# Changing a minibinder against a hydrogenase maturation protease

The target, a hydrogenase maturation protease from Erythrobacteraceae, or possibly one domain of it: MNAPHSLLVLAIGNPDRGDDAAAWEVATTLDGLLPESTALLRSSGDFLSMLDQWQQFDAMICIDAAAPQGNPGKISRFDIAAGPLPTSLDALSSHAFGLGQSIALAKRLGFAPARIVVYAIEGENFAVGEPLSQGVAAAVMPASKAILSEAKRLSEGKLDA

The starting minibinder, 71 residues long: GYTKEDLAAFMKSGEGKIHYLKVTEELVKEEAPPSATPEEIQRRTIEKAYKDGDDPEYLSMVLAEYKKENQ

Predicted starting complex, target first:
């Protein structure tokens, strides 16, 4: 009926804006390691053009930089499909708008994946042309390991539920 | 107008969703200040699309436009 074990890993950011490259660096680390039924896509935050692609997948892992809150490199995980959206997911994102609002729209319109998980990596410096800050660079491998483990669970764990 | 079943089928289809978002963005662009950035247009479009996504009057207008353009 539906294709089993379809997973999207969506890395959101901009490689030219300091710590906003964090998700794309994680995507680079994951390349070639993800389960076979997994698509890995990078986005600079143009969610409207991608919403119809989200319907193809049973699950989605989003990777995004979070706005500075004093703990550069802190990794936060949000399980969206299990409950209501976090109070201020959009306020946490380094992008001025609306991953949370985009997910809400997708749910209202009936094309959201059944399982959605967001990994946010807190940034420190988003200036054009800057490399990843030391704290954020140090978070890339731990985030990659967590996301790879999540991807394996989502690809197989649907059968356990 | 259109039945609830017609509207639901339209909005379940990939083409319907794309057209719904296209029309919604066009309306947002008409209302926005000339200085609005692409990011601001997207934000307003997502908000409007969420707000009006189950309004039968709005959806009927969108479906009517779709049929006019694609049939």
């Amino acid at each position: 009926m539906n294709a089993p074990h379809s997973l999207l890993v969506l890395a959101i950011g901009n490689p030219d804006r300091g710590d906003d490259a964090a998700a794309w660096e994680v995507a680079t680390t994951l390349d070639g390691l993800l389960p076979e039924s997994t698509a890995l896509l990078r986005s600079s935050g143009d969610f409207l053009s991608m919403l119809d692609q989200w319907q193809q997948f049973d699950a989605m892992i989003c990777i995004d930089a979070a706005a500075p809150q004093g703990n550069p490199g802190k990794i936060s995980r949000f399980d969206i499909a299990a409950g209501p959206l976090p109070t201020s997911l959009d306020a946490l994102s380094s992008h001025a708008f609306g991953l949370g609002q985009s997910i809400a729209l997708a749910k209202r319109l009936g094309f959201a994946p059944a399982r959605i998980v967001v990994y946010a990596i807190e940034g420190e410096n988003f200036a054009v042309g800057e490399p990843l800050s030391q704290g954020v660079a140090a978070a890339v491998m731990p985030a990659s390991k967590a996301i790879l483990s999540e991807a394996k669970r989502l690809s197989e764990g649907k059968l356990d539920a | 107008g259109y039945t609830k079943e017609d509207l639901a089928a339209f909005m379940k289809s990939g083409e319907g969703k794309i057209h719904y978002l296209k029309v919604t963005e066009e309306l947002v662009k008409e209302e926005a200040p000339p200085s609005a950035t692409p990011e601001e247009i997207q934000r307003r479009t997502i908000e409007k699309a969420y707000k009006d996504g189950d309004d039968p009057e709005y959806l009927s207008m969108v479906l009517a436009e779709y049929k006019k353009e694609n049939q």

The site combines greasy target side chains (L48, F97, L105, L109, F111) with polar ones (D52, Q55, Q101, R108) and accessible backbone around G45. The binder faces it with helices 2 and 3 and the following loop. All structures and binding changes here are computational predictions, not observations.

Each step alters the best design so far, called the parent. Changed residues always belong to the binder.

## 1. G14N and K51E

Neither G14 in helix 2 nor K51 in helix 3 has a steady target contact. Do G14N and K51E leave predicted affinity intact?

It actually increases, and this becomes the parent. N14 grazes target Q55 and F111, binder K17 now reaches target L109, and E51 has no lasting partner. Replacing flexible glycine may steady the helix, but neither change is tested alone.

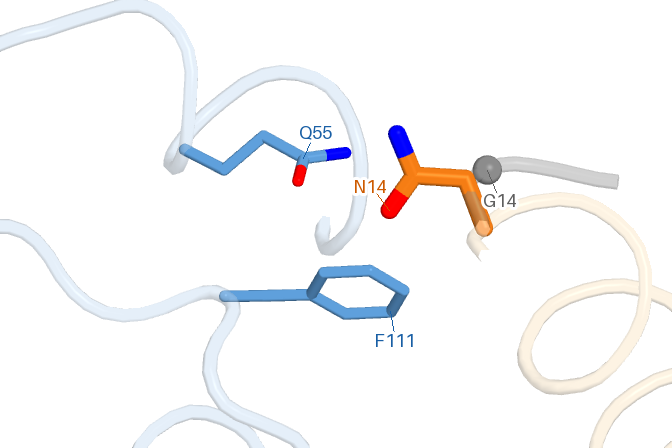
G14N beside target Q55 and F111, with the old side chain gray, the new one orange and target residues blue. Throughout, dashed lines are the polar contacts of just the one model drawn; a bond that most other predictions lack is treated as absent in the text.

## 2. E47Y

E47, in helix 3, only brushes target F97 and Q101. Does E47Y leave predicted binding better or worse than the parent's?

Far worse. The model cannot place the binder reliably. A bulky ring may not fit this edge of the interface.

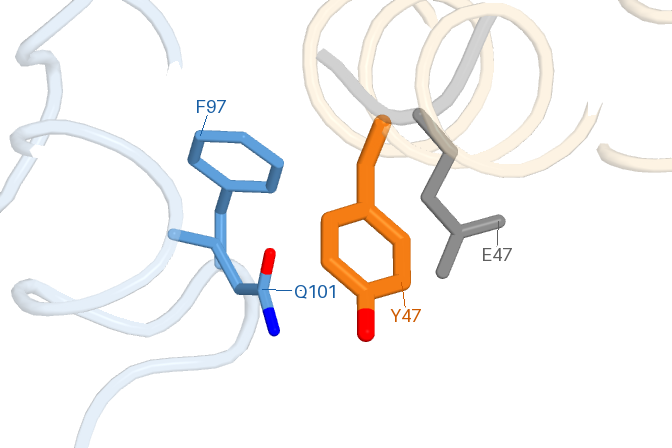
E47Y with target F97 and Q101.

## 3. R43M and I46R

In helix 3, R43 rests against target F97, and I46 against Q101, S102 and L105. What happens to predicted affinity with R43M and I46R?

It falls sharply, and the binding position becomes uncertain. Arginine at 46 would push a charge against a leucine, a plausible cost, though R43M may also contribute.

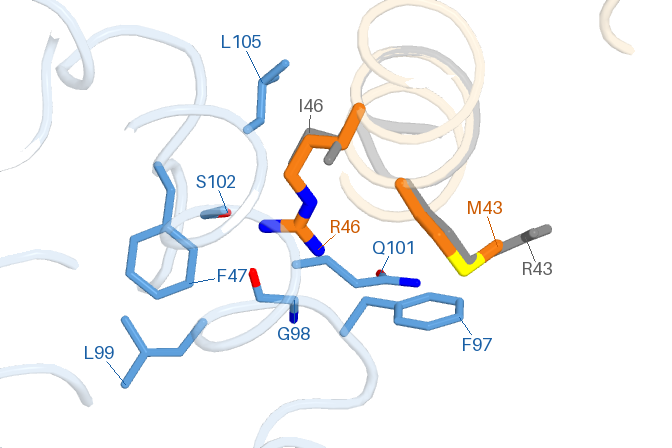
I46R and R43M overlaid on the parent's pose, near target F97, Q101, S102 and L105.

## 4. G53I

G53, in the loop after helix 3, makes no steady target contact. How does G53I affect predicted binding?

It improves it, and I53 joins the parent. The new side chain lies against target R108 and L109, probably covering greasy surface that glycine leaves bare, including arginine's hydrocarbon stem.

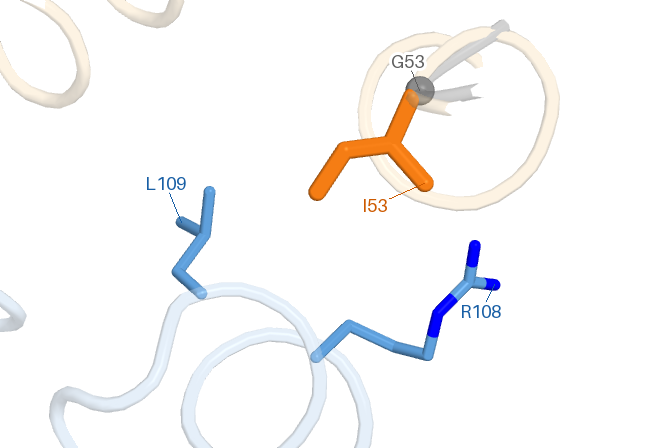
G53I with target R108 and L109.

## 5. Y50H

Y50, in helix 3, leans on target A104, L105 and R108, and its backbone hydrogen-bonds to R108. Does Y50H leave predicted affinity intact?

No, it drops steeply, with no dependable binding arrangement. The smaller, more polar histidine probably covers this patch poorly.

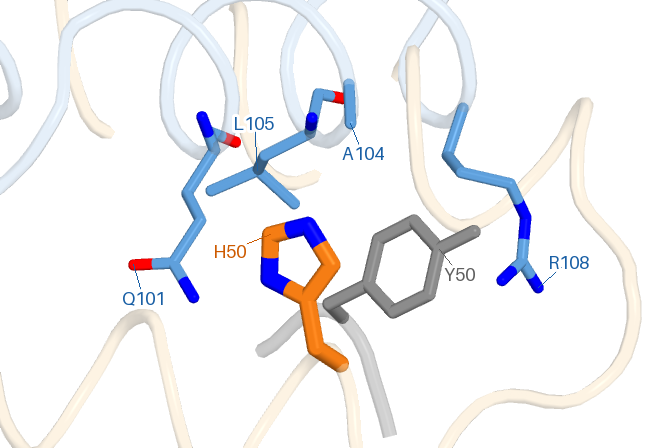
Y50H overlaid on the parent's pose, with target Q101, A104, L105 and R108.

## 6. L27Q

L27, in helix 2, has no steady contact with the target. Is predicted binding better or worse with L27Q?

Much worse. Q27 has no target partner either, but binder E25 loses its contact with target L48. The leucine may support the binder's own fold and so position its neighbours.

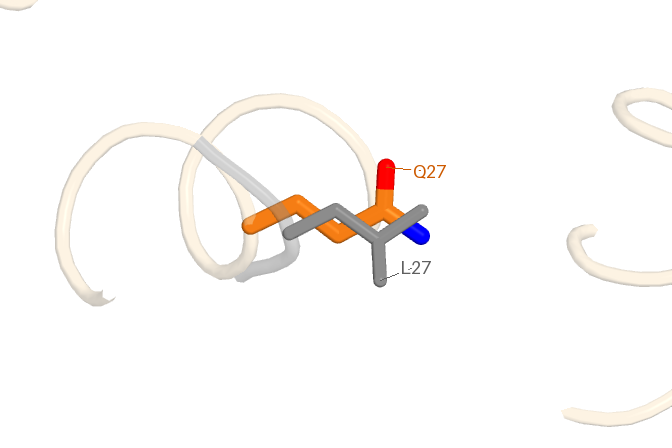
L27Q, with no target residue close enough to draw.

## 7. K17I, E47Y and Y50F

K17, in helix 2, hydrogen-bonds to the backbone of target L109 and lies along L109 and F111. E47 skims target Q101, and Y50 covers A104, L105 and R108. What becomes of predicted affinity with K17I, E47Y and Y50F?

It falls a long way, and no trustworthy complex emerges. Isoleucine cannot make lysine's side-chain hydrogen bond, but E47Y is already damaging alone and could account for the loss.

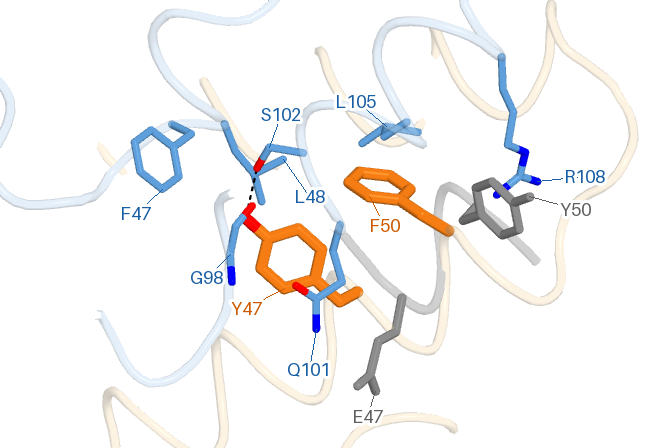
E47Y and Y50F near target Q101, S102, L105 and R108.

## 8. I18M and Q42M

I18, in helix 2, lightly touches target D52. Q42, in helix 3, hydrogen-bonds to the backbone of target G45, F47 and L48 and nestles against D46, F47 and L48. What do I18M and Q42M do to predicted binding?

They impair it severely, leaving the binder's placement unclear. Methionine is about glutamine's size but lacks the amide behind those bonds. That is the likelier cause, though I18M is not tested separately.

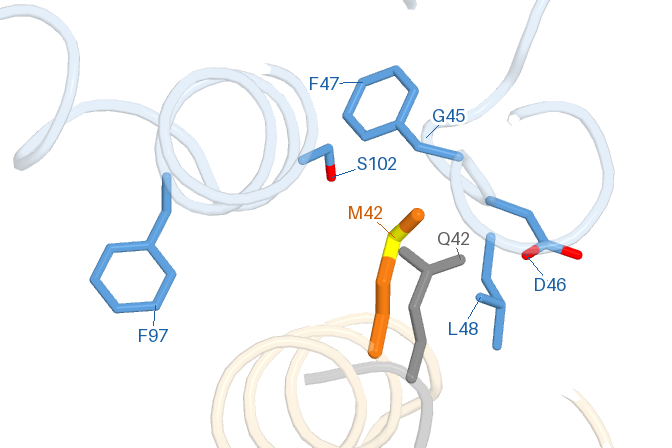
Q42M near target G45, D46, F47 and L48.

## 9. R43Q

R43 lies against the ring of target F97. Does predicted affinity survive R43Q intact?

No, it drops heavily, and the model finds no convincing fit. Arginine's long stem and flat, charged tip both suit an aromatic face, which the shorter, neutral glutamine may cover poorly.

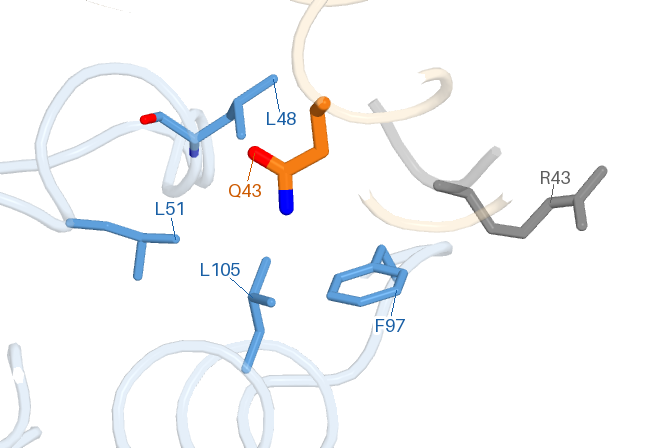
R43Q overlaid on the parent's pose, with target L48, L51, F97 and L105.

## 10. A49D

A49, in helix 3, sits against target L105. Does A49D make predicted binding better or worse?

Far worse, with no reliable placement. Aspartate would likely have to shed water beside the leucine without a partner for its charge.

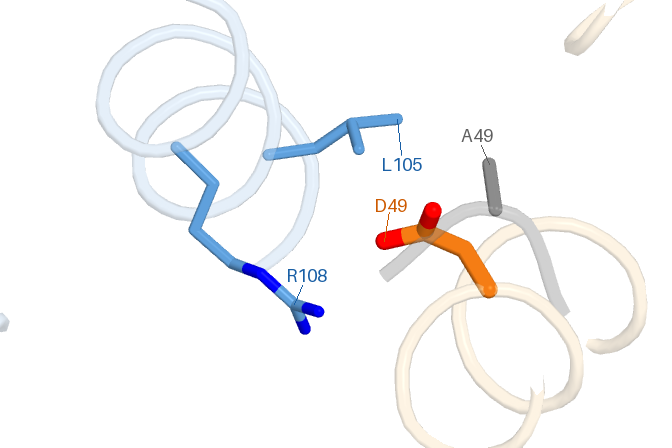
A49D with target L105 and R108.

## 11. N14Y and Y50L

N14 grazes target Q55 and F111, while Y50 spans A104, L105 and R108. What happens to predicted affinity with N14Y and Y50L?

It falls sharply, and the complex is left uncertain. Leucine is greasy but lacks tyrosine's broad face, while a ring at 14 could crowd the interface. Either may be responsible.

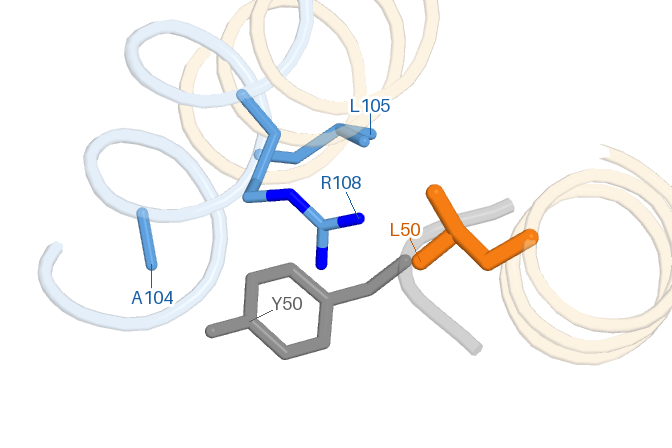
Y50L overlaid on the parent's pose, with target A104, L105 and R108.

## 12. Y50F and Y58F

Y50 touches target A104, L105 and R108, whereas Y58, in helix 4, has no steady target contact. How does predicted binding respond when Y50F and Y58F remove both hydroxyls?

It suffers greatly. F50 keeps target A104 and L105 but loses R108, backbone hydrogen bond included, and F58 stays clear of the target. Binder Y20 gains target L109, while binder E25 loses L48. The lost bond does not use the hydroxyl, so the binder has probably shifted, through either change or both.

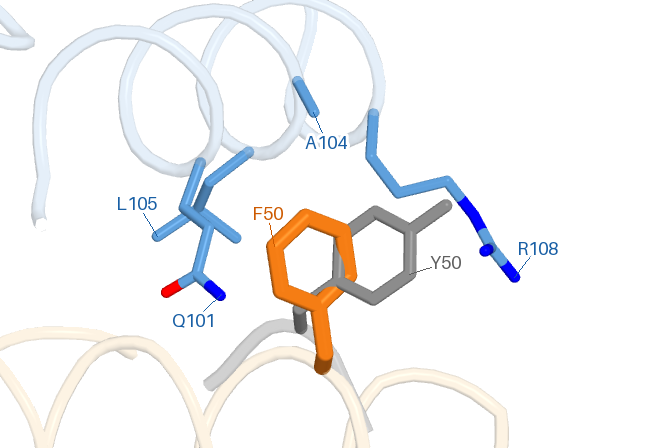
Y50F with target Q101, A104, L105 and R108.

## 13. E26Q, D52Y and E65A

Binder E26, D52 and E65, in helices 2, 3 and 4 respectively, make no steady target contacts. Do E26Q, D52Y and E65A leave predicted affinity intact?

In fact it rises, and all three enter the parent. None of the new residues steadily touches the target, so contacts do not explain the gain. Shedding negative charge might ease repulsion from the target's acidic residues, but that is conjecture.

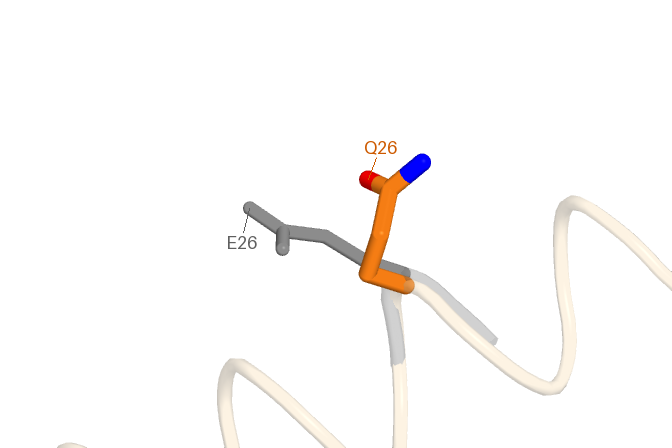
E26Q, with no target residue near enough to show.

## 14. N14L, K17R and E25I

Along helix 2, N14 now hydrogen-bonds to target Q55, K17 engages L109 and F111, and E25 rests on L48. Do N14L, K17R and E25I leave predicted binding better or worse?

Much worse. L14 touches target Q55 and F111 without the hydrogen bond, R17 keeps lysine's contacts, and I25 hardly reaches L48. Binder I18 and L21 gain target F111 and L51 respectively, but Q42 loses D46 and Y50 loses its backbone bond to R108. The added greasy contact apparently cannot repay these losses.

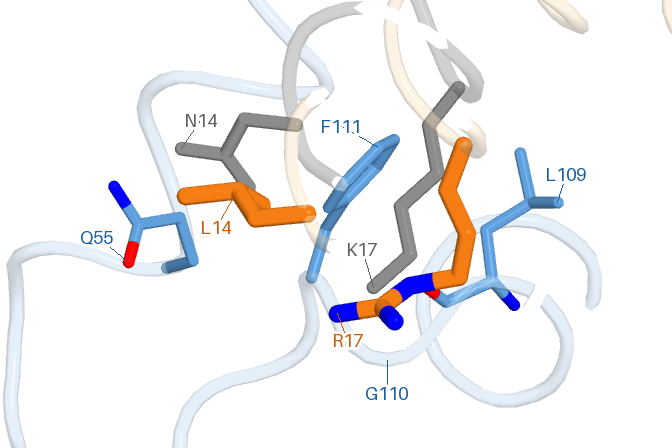
K17R and N14L with target Q55, L109, G110 and F111.

## 15. Q42L, R43Y and A49K

Q42 bonds to the target's backbone, R43 meets target F97, and A49 meets L105. What happens to predicted affinity with Q42L, R43Y and A49K?

It plunges, and the binder has no dependable position. Losing the amide, replacing the arginine and putting a long, charged side chain beside a leucine could each contribute.

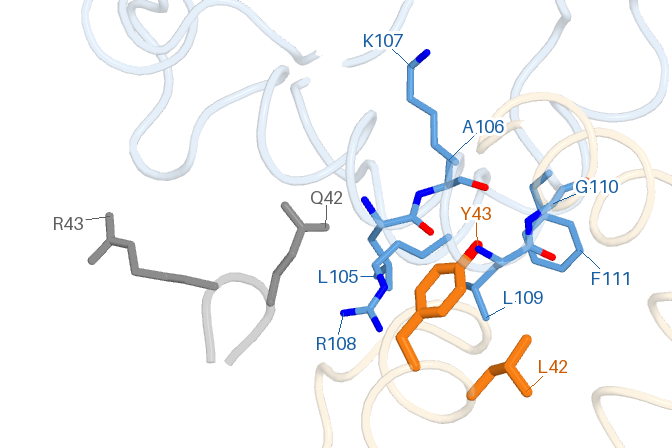
Q42L and R43Y overlaid on the parent's pose, with target residues L105 through F111.

## 16. K17E, L21A and E25R

K17 bonds to the backbone of target L109, L21 touches that same leucine, and E25 touches target L48. What do K17E, L21A and E25R mean for predicted binding?

They weaken it greatly, and no clear arrangement emerges. Glutamate cannot donate lysine's hydrogen bond, alanine offers less greasy surface, and E25R reverses a charge. Their separate costs are unknown.

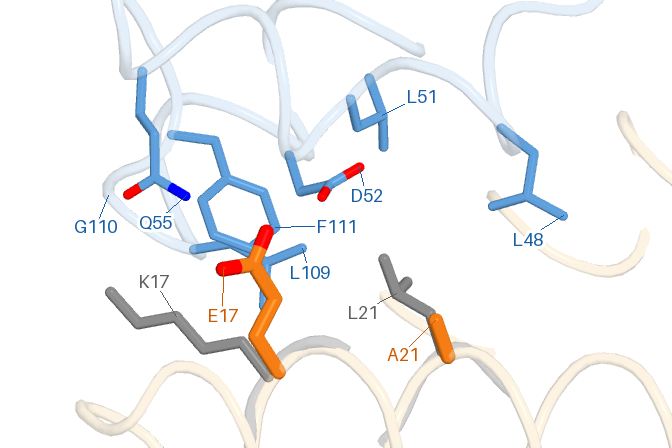
K17E and L21A overlaid on the parent's pose, near target L48, Q55, L109 and F111.

## 17. Q42F

Q42 hydrogen-bonds to the backbone of target G45, F47 and L48. Does Q42F leave predicted affinity intact?

No, it drops steeply. F42 fits against target D46, F47 and L48, and binder L21 gains L48, but the glutamine's bonds vanish, as does Y50's backbone bond to target R108. This lone change suggests that filling the space cannot replace pairing with the backbone.

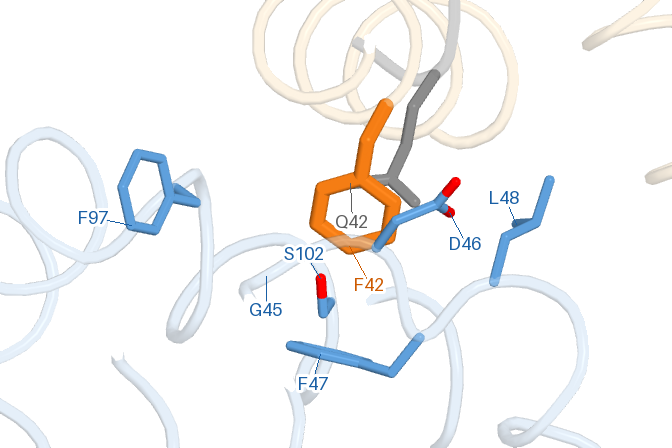
Q42F with target G45, D46, F47, L48, F97 and S102.

## 18. K17M, E47S and Y50K

K17 holds target L109 and F111, E47 brushes F97 and Q101, and Y50 covers A104, L105 and R108. Is predicted binding better or worse with K17M, E47S and Y50K?

Far worse, with the binder's position unresolved. M17 lacks the amine for the hydrogen bond, and K50 would bring positive charge near target R108. Both are plausible costs, and the share of E47S is unknown.

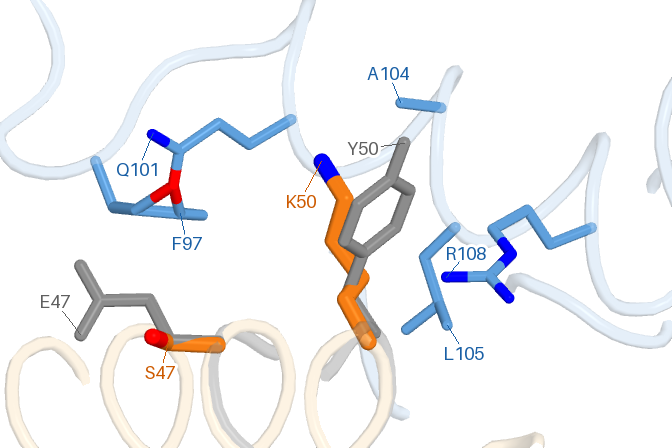
Y50K and E47S overlaid on the parent's pose, with target F97, Q101, A104, L105 and R108.

## What this target wants

The best design comes from step 13 and carries G14N, E26Q, K51E, D52Y, G53I and E65A. It is predicted to bind far better than the start, with a confidently modelled interface.

Its sequence: GYTKEDLAAFMKSNEGKIHYLKVTEQLVKEEAPPSATPEEIQRRTIEKAYEYIDDPEYLSMVLAAYKKENQ

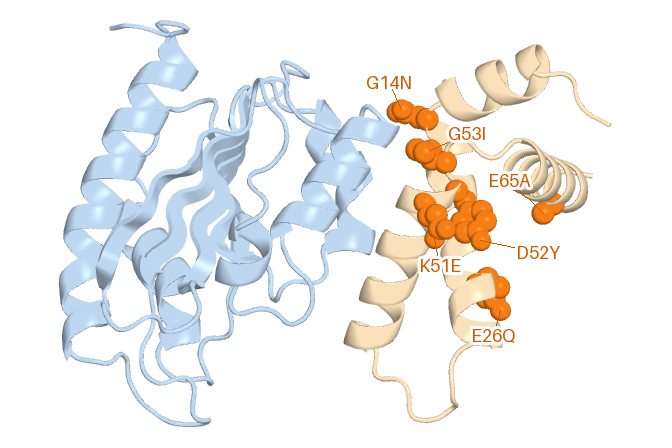
The final complex, with the target pale blue, the binder pale orange and side chains that differ from the start as orange spheres.

The predictions favor a helix 3 with glutamine at 42 to bond to the target's backbone, arginine at 43 against target F97, and nonpolar I46, small A49 and tyrosine at 50 around target L105. In the following loop, a greasy side chain at 53 covers target R108 and L109, while D54 forms a salt bridge with R108.

In helix 2, the favored design keeps hydrogen-bonding side chains at 14 and 17 for target Q55 and the L109 backbone, with L21 against target L109 and E25 against L48. The evidence here is weaker, since these positions change only in combinations.

The predictions argue against charge beside target L105, a bulky ring at binder position 47, and trading hydrogen bonds for greasy contact. Positions away from the target also deserve care: they favor keeping L27 hydrophobic, and possibly carrying fewer acidic side chains.